# Side-chain requirements at a nanobody interface with a DUF3887 protein

A site that mixes nonpolar and charged side chains poses a double problem: a binder must cover the hydrophobic surface while offering partners to the polar groups it takes out of water. The site on this DUF3887 domain-containing protein from Microvirga is of that kind, and it spans helices, strands and loops.

Target sequence: MMLTRRQALAGLAFCLVPATGMALERDTLFNVSTRLVEIYQAGDAAALHGMLSPDLQAQYSPDALASWLREVNAKFGPLQRISLPISGTRAYAIFAAYFERAPSDMFLELDPQGRVVVWTLKNDSGAVALRKR

Starting nanobody sequence: QVQLQESGGGLVQAGGSLRLSCKASGIPLRTYVTTWYRQAPGKERELVALINNRGSTITVDSVKGRFTISRDNVQNTVYLEMNNLKPEDTAVYYCNAQLLFSVVQYWGQGTQVTVSS

Structure prediction before any mutation:
Amino acid sequence: MMLTRRQALAGLAFCLVPATGMALERDTLFNVSTRLVEIYQAGDAAALHGMLSPDLQAQYSPDALASWLREVNAKFGPLQRISLPISGTRAYAIFAAYFERAPSDMFLELDPQGRVVVWTLKNDSGAVALRKR
Amino acid sequence: QVQLQESGGGLVQAGGSLRLSCKASGIPLRTYVTTWYRQAPGKERELVALINNRGSTITVDSVKGRFTISRDNVQNTVYLEMNNLKPEDTAVYYCNAQLLFSVVQYWGQGTQVTVSS
């Protein structure tokens, strides 16, 4: 028996990564990011939903995403452009996001199949938002 | 109800080390994207490091190799380990937390880090 019970649990956890043979191409993260800009501008919740990993698709309905897209558009306005990836890897990175009303940080992570597992549009650089309460 | 509390700041000599803590109550940080920002006098707030809900981490180039972000899900705390500190790292450090697909952000009050030469 090559694995003890302790080793088997560790080995089993390793075996739960079935897509280990697939690596993202260098430009995939940026290409997805530019498509997300288009989706944001269009408010296209169905397209956004289609880009999500299966787990996020199950967790967030197209209606929930539509509500979020409306909220973030109301708060930040149109997304005019994003930078090239500032820091990160082929699978995840920080981008500067240039909204009409505020600059922001955009964080994006993809799974090995190029589907979105994290997309966050963070803050307008201000603790001031808390002071308006 | 939700609160983020930073701690671990202080005065340190250049080349020294500090570990900042961001302890959360009211939310479980393991499901949030948690970010450390800093703001030096007269400067805009800048992103320093991020740990997302999947455990992936990013540090900006100016601190890469010197700062490490991590999360302890049992203690509901995110850390920023700062090594080889430089005077230009002097700033108030703020913790921020946000869920995916949410406009709501939580901020701590900040902790001062002062690096003397």

Residues are numbered sequentially along each chain, without an antibody numbering scheme. Every complex here is a computed model, and every binding outcome is a prediction drawn from it. Each round makes one mutation in the running best and is judged against that design.

## CDR3 and the helical pocket

The first round, F101M in CDR3, greatly reduces predicted binding. The binder's Phe101 sits among Leu52, Tyr60, Leu65, Trp68 and Trp119 of the target. Methionine keeps only Tyr60 and Trp68, adding a backbone hydrogen bond with the latter, and the binder shifts. A slender, flexible chain probably fills this hydrophobic pocket less well than the ring.

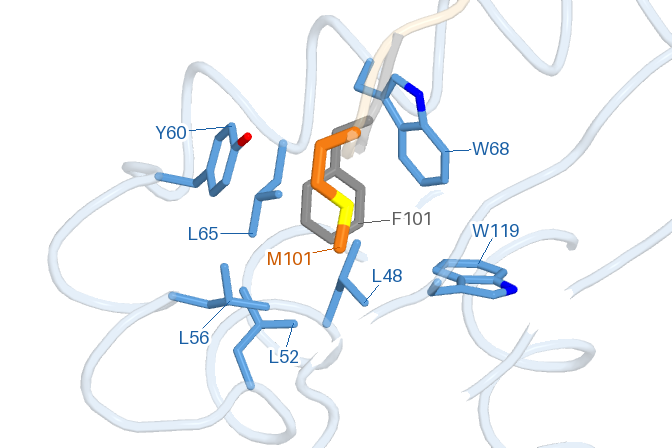
F101M is shown near target Tyr60, Trp68 and Trp119, with the old side chain gray, the new one orange and target residues blue. In every panel, a dashed line is a polar contact in that particular model; the text goes by what most predictions agree on, which may be fewer bonds.

With F101H, predicted binding is much weaker. The variant cannot be placed reliably on the target, so its contacts are unknown. Histidine is aromatic, but its polar nitrogens may be costly to bury where phenylalanine sits.

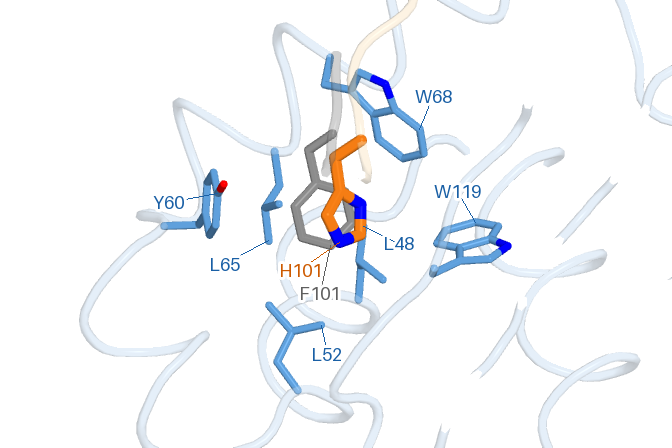
F101H is overlaid on the earlier pose, near target Tyr60, Leu65 and Trp68.

## The strand face and its borders

L50R, in CDR2, is predicted to bind far worse. The binder's Leu50 rests against Phe107 on a target strand, whereas the arginine variant yields no dependable complex. A long, charged side chain plausibly suits this nonpolar patch poorly.

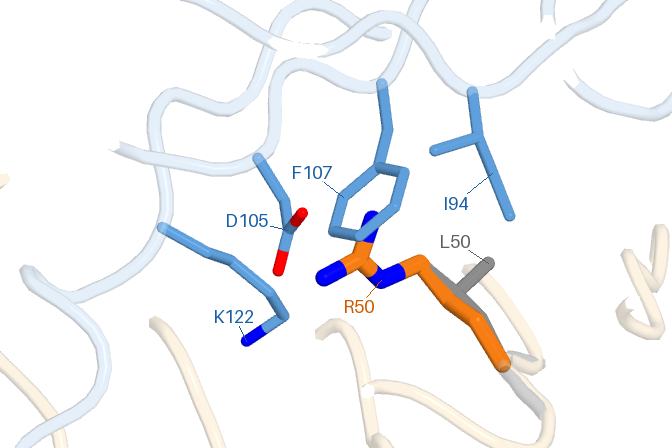
L50R is overlaid on the earlier pose, near target Ile94 and Phe107.

The CDR3 mutation S102K sharply reduces predicted binding. The original serine only grazes target Trp68, and the variant's placement is uncertain. So slight a contact does not explain the loss, though lysine's length or charge may be hard to accommodate.

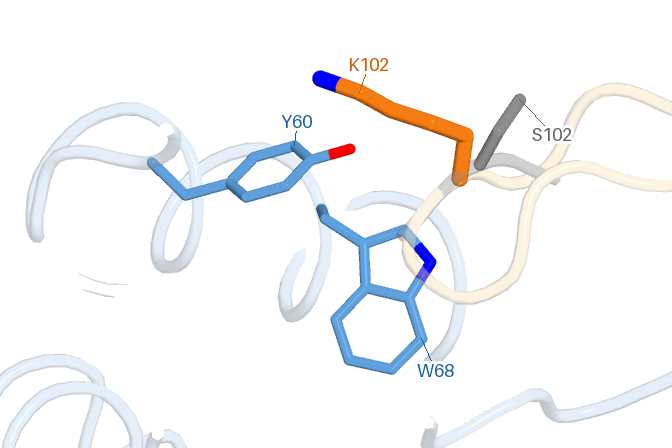
S102K is overlaid on the earlier pose, beside target Tyr60 and Trp68.

## The CDR3 and CDR1 loops

F101W leaves predicted binding much weaker. No trustworthy arrangement emerges to replace phenylalanine's pocket contacts. The larger indole may not fit between the target's leucines and aromatic rings.

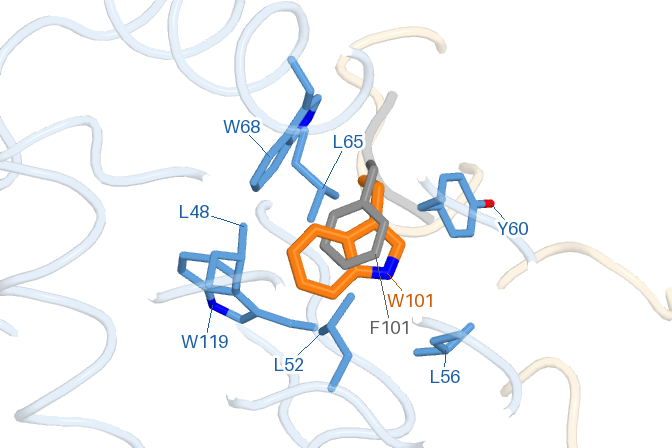
F101W is overlaid on the earlier pose, among target Leu52, Tyr60, Trp68 and Trp119.

After Q98Y, also in CDR3, the nanobody is predicted to bind far worse. Its Gln98 hydrogen-bonds to the backbone of target Leu121 and lies against Lys122. The variant's position is unresolved, but a bulky, rigid ring seems unlikely to reproduce that polar fit.

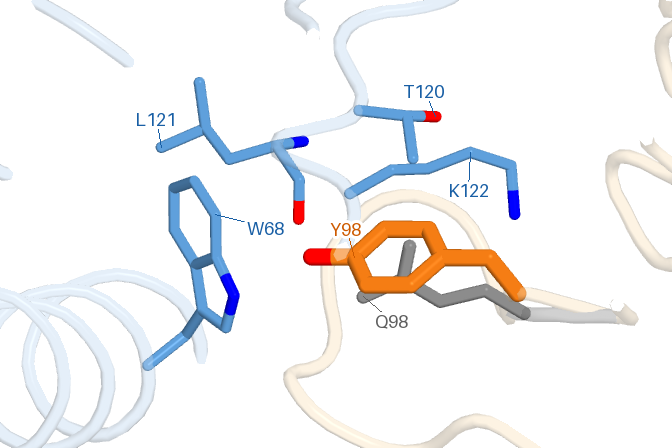
Q98Y is overlaid on the earlier pose, near target Leu121 and Lys122.

P28L, in CDR1, leaves predicted binding essentially unchanged. Neither proline nor leucine makes a lasting contact with the target, which probably accounts for the indifference. The starting design remains the running best.

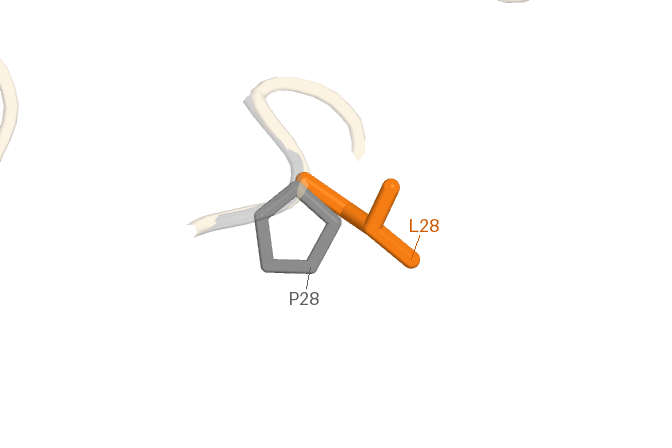
P28L is shown with no target residue close enough to draw.

## Around target Glu109 and Val118

S56R, in CDR2, improves predicted binding and is carried forward. Serine touches target Tyr92 and hydrogen-bonds to Glu109. Arginine keeps the Tyr92 contact, lies along Glu109 and forms a salt bridge with it. Elsewhere, binder Val33 gains target Thr120, and binder Asn52 and Ile58 gain target Phe107, while binder Leu47 loses Phe107 and Asn52 loses target Val118. The benefit could come from charge, added packing or this wider adjustment.

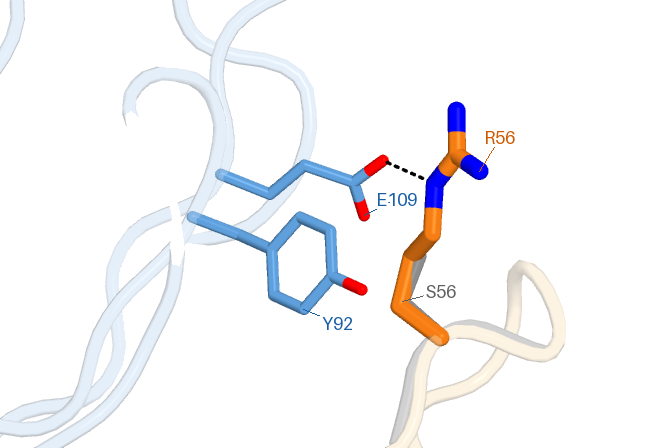
S56R is shown with target Tyr92 and Glu109.

With L100E in CDR3, predicted binding is greatly reduced. Leucine contacts target Val118, but the glutamate variant docks differently, with the new residue meeting target Leu84, Ile86, Ala96 and Tyr98. A carboxylate is probably unfavorable at the original hydrophobic spot, and the new contacts do not compensate.

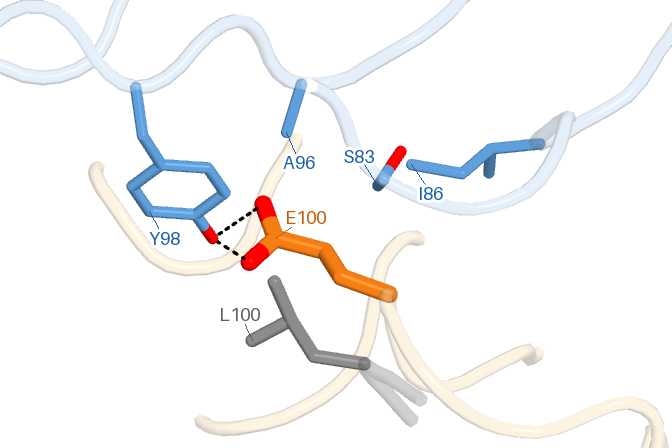
L100E is shown near target Ile86, Ala96 and Tyr98, with the old binder overlaid on the new pose.

N52S, in CDR2, is predicted to bind better, and it joins S56R in the running best. Like asparagine, serine touches target Phe107 and hydrogen-bonds to Glu109. The contacts alone do not explain the gain, though a shorter side chain may make the same bond with less crowding.

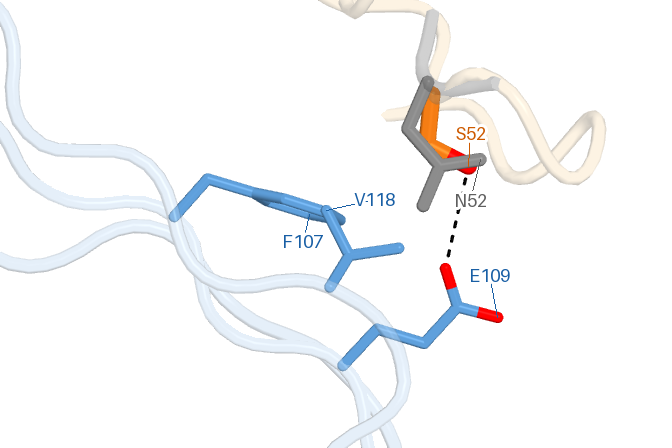
N52S is shown with target Phe107, Glu109 and Val118.

Predicted binding is much weaker after I58F, in the same loop. Isoleucine spans target Ser87, Gly88, Tyr92, Ala93, Ile94 and Phe107, of which phenylalanine retains only Ser87, Gly88 and Ile94. Binder Leu50, Ser52 and Arg54 also lose packing contacts, although binder Asp61 gains a hydrogen bond to target Ser87. The larger ring appears to disturb the fit of CDR2 against the strands.

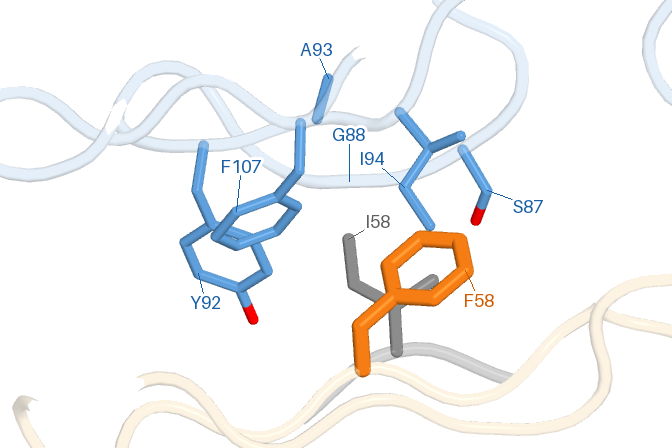
I58F is shown with target Ser87, Tyr92, Ile94 and Phe107.

## Around target Lys122

N96D, in CDR3, makes no appreciable difference to predicted binding and is not kept. A hydrogen bond to target Lys122 becomes a salt bridge, and binder Val33 and Thr35 also reach that lysine. However, binder Arg45 approaches the like-charged target Arg131, and binder Val103 loses target Lys75. These gains and losses may cancel.

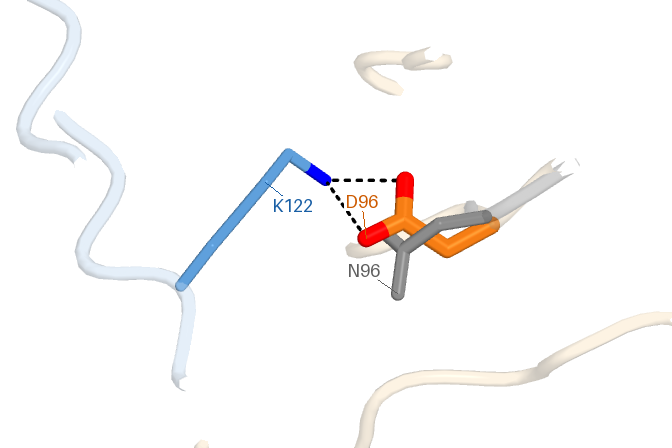
N96D is shown with target Lys122.

Predicted binding is about the same with Q105E, so this CDR3 glutamine stays. Both residues lie against target Lys122 and hydrogen-bond to Asn123, with glutamate bonding to its backbone. The added charge forms no salt bridge, which may be why it brings nothing.

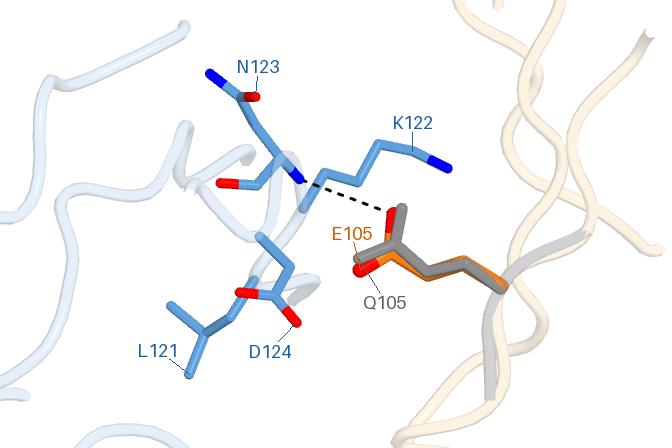
Q105E is shown with target Lys122, Asn123 and Asp124.

## Across the pocket and strands

F101I leaves predicted binding roughly unchanged, and phenylalanine is retained. Isoleucine keeps target Tyr60, Leu65 and Trp68, loses Leu52, and trades packing against Trp119 for a hydrogen bond between their backbones. Set beside methionine, histidine and tryptophan, it suggests that a compact, fairly rigid hydrophobe matters more than aromaticity. Those mutations, however, precede the CDR2 changes.

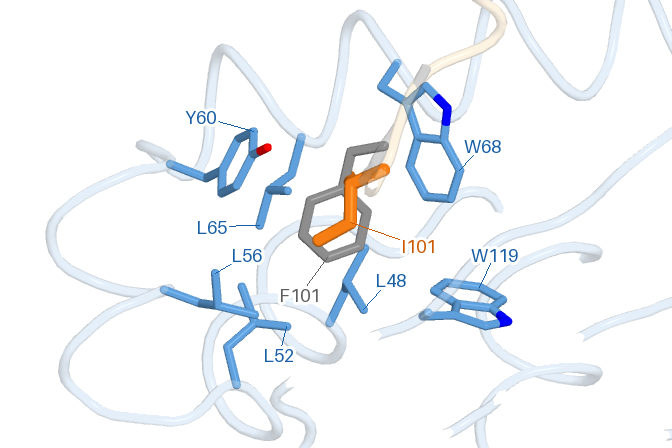
F101I is shown among target Tyr60, Leu65, Trp68 and Trp119.

The CDR2 variant R56V is predicted to bind about as well as the running best, which keeps arginine. Valine gives up the salt bridge but still touches target Tyr92 and Glu109. Arginine's advantage over serine may therefore owe more to packing than to charge.

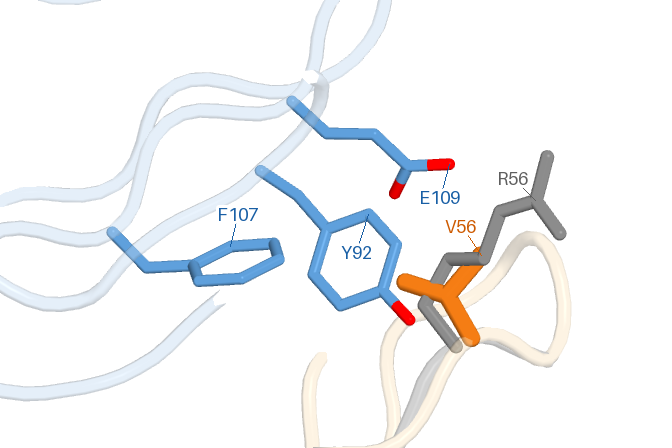
R56V is shown with target Tyr92, Phe107 and Glu109.

With S102V in CDR3, predicted binding holds steady, and serine stays. Valine likewise only brushes target Trp68, while binder Phe101 loses its contact with target Trp119. This position seems to accept a small neutral residue far more readily than lysine.

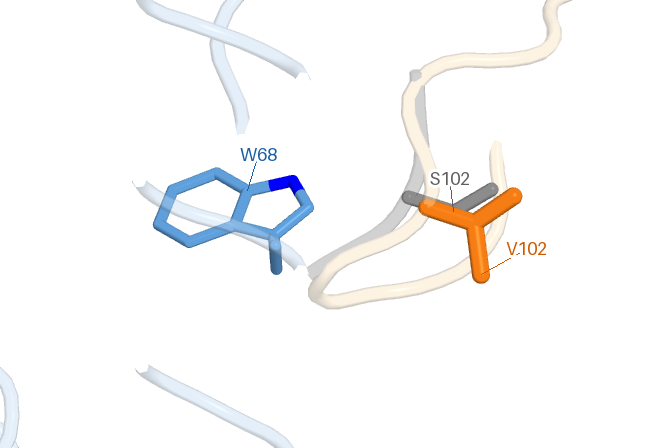
S102V is shown beside target Trp68.

Q98E has no clear effect on predicted binding and is not adopted. Glutamate exchanges the hydrogen bond to the backbone of target Leu121 for a salt bridge with Lys122 and a contact with Thr120. Unlike tyrosine, it preserves glutamine's shape, which probably permits an even trade of polar interactions.

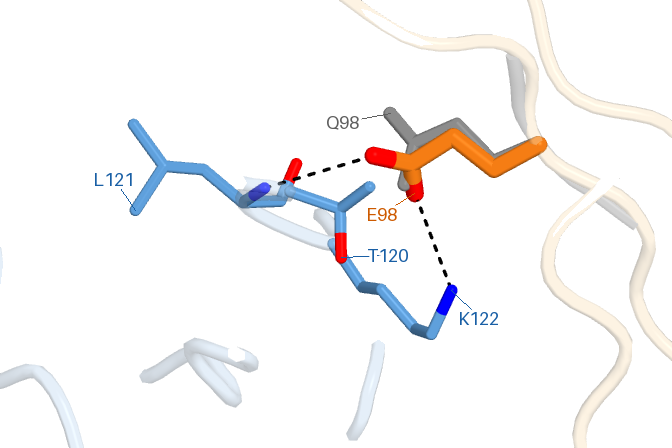
Q98E is shown with target Thr120, Leu121 and Lys122.

## The interface as a whole

The best design overall carries N52S and S56R. Its predicted binding is much stronger than that of the starting nanobody, and its interface is modeled with confidence.

Final sequence: QVQLQESGGGLVQAGGSLRLSCKASGIPLRTYVTTWYRQAPGKERELVALISNRGRTITVDSVKGRFTISRDNVQNTVYLEMNNLKPEDTAVYYCNAQLLFSVVQYWGQGTQVTVSS

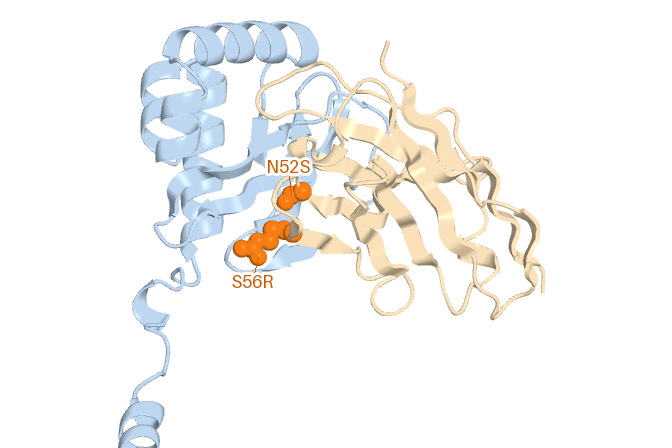
The final complex is shown with the target pale blue, the binder pale orange and the side chains changed by N52S and S56R as orange spheres.

On the target's strands, the predictions favor a closely fitting CDR2. Aliphatic Leu50 and Ile58 of the binder cover target Ile94 and Phe107, while binder Ser52, Arg54 and Arg56 surround target Glu109. Position 52 does better with a small hydrogen-bond donor, and position 56 with a side chain that lies against both Tyr92 and Glu109 of the target, whether arginine or valine.

In CDR3, they favor nonpolar leucine at position 100, phenylalanine or isoleucine at 101 for the helical pocket, and a small neutral residue at 102. Binder positions 96, 98 and 105 meet target Lys122 with amides, and making any one of them acidic offers no predicted advantage. The choices they disfavor are arginine at 50, glutamate at 100, lysine at 102, bulky rings at 58 or 98, and a flexible, polar or oversized side chain at 101.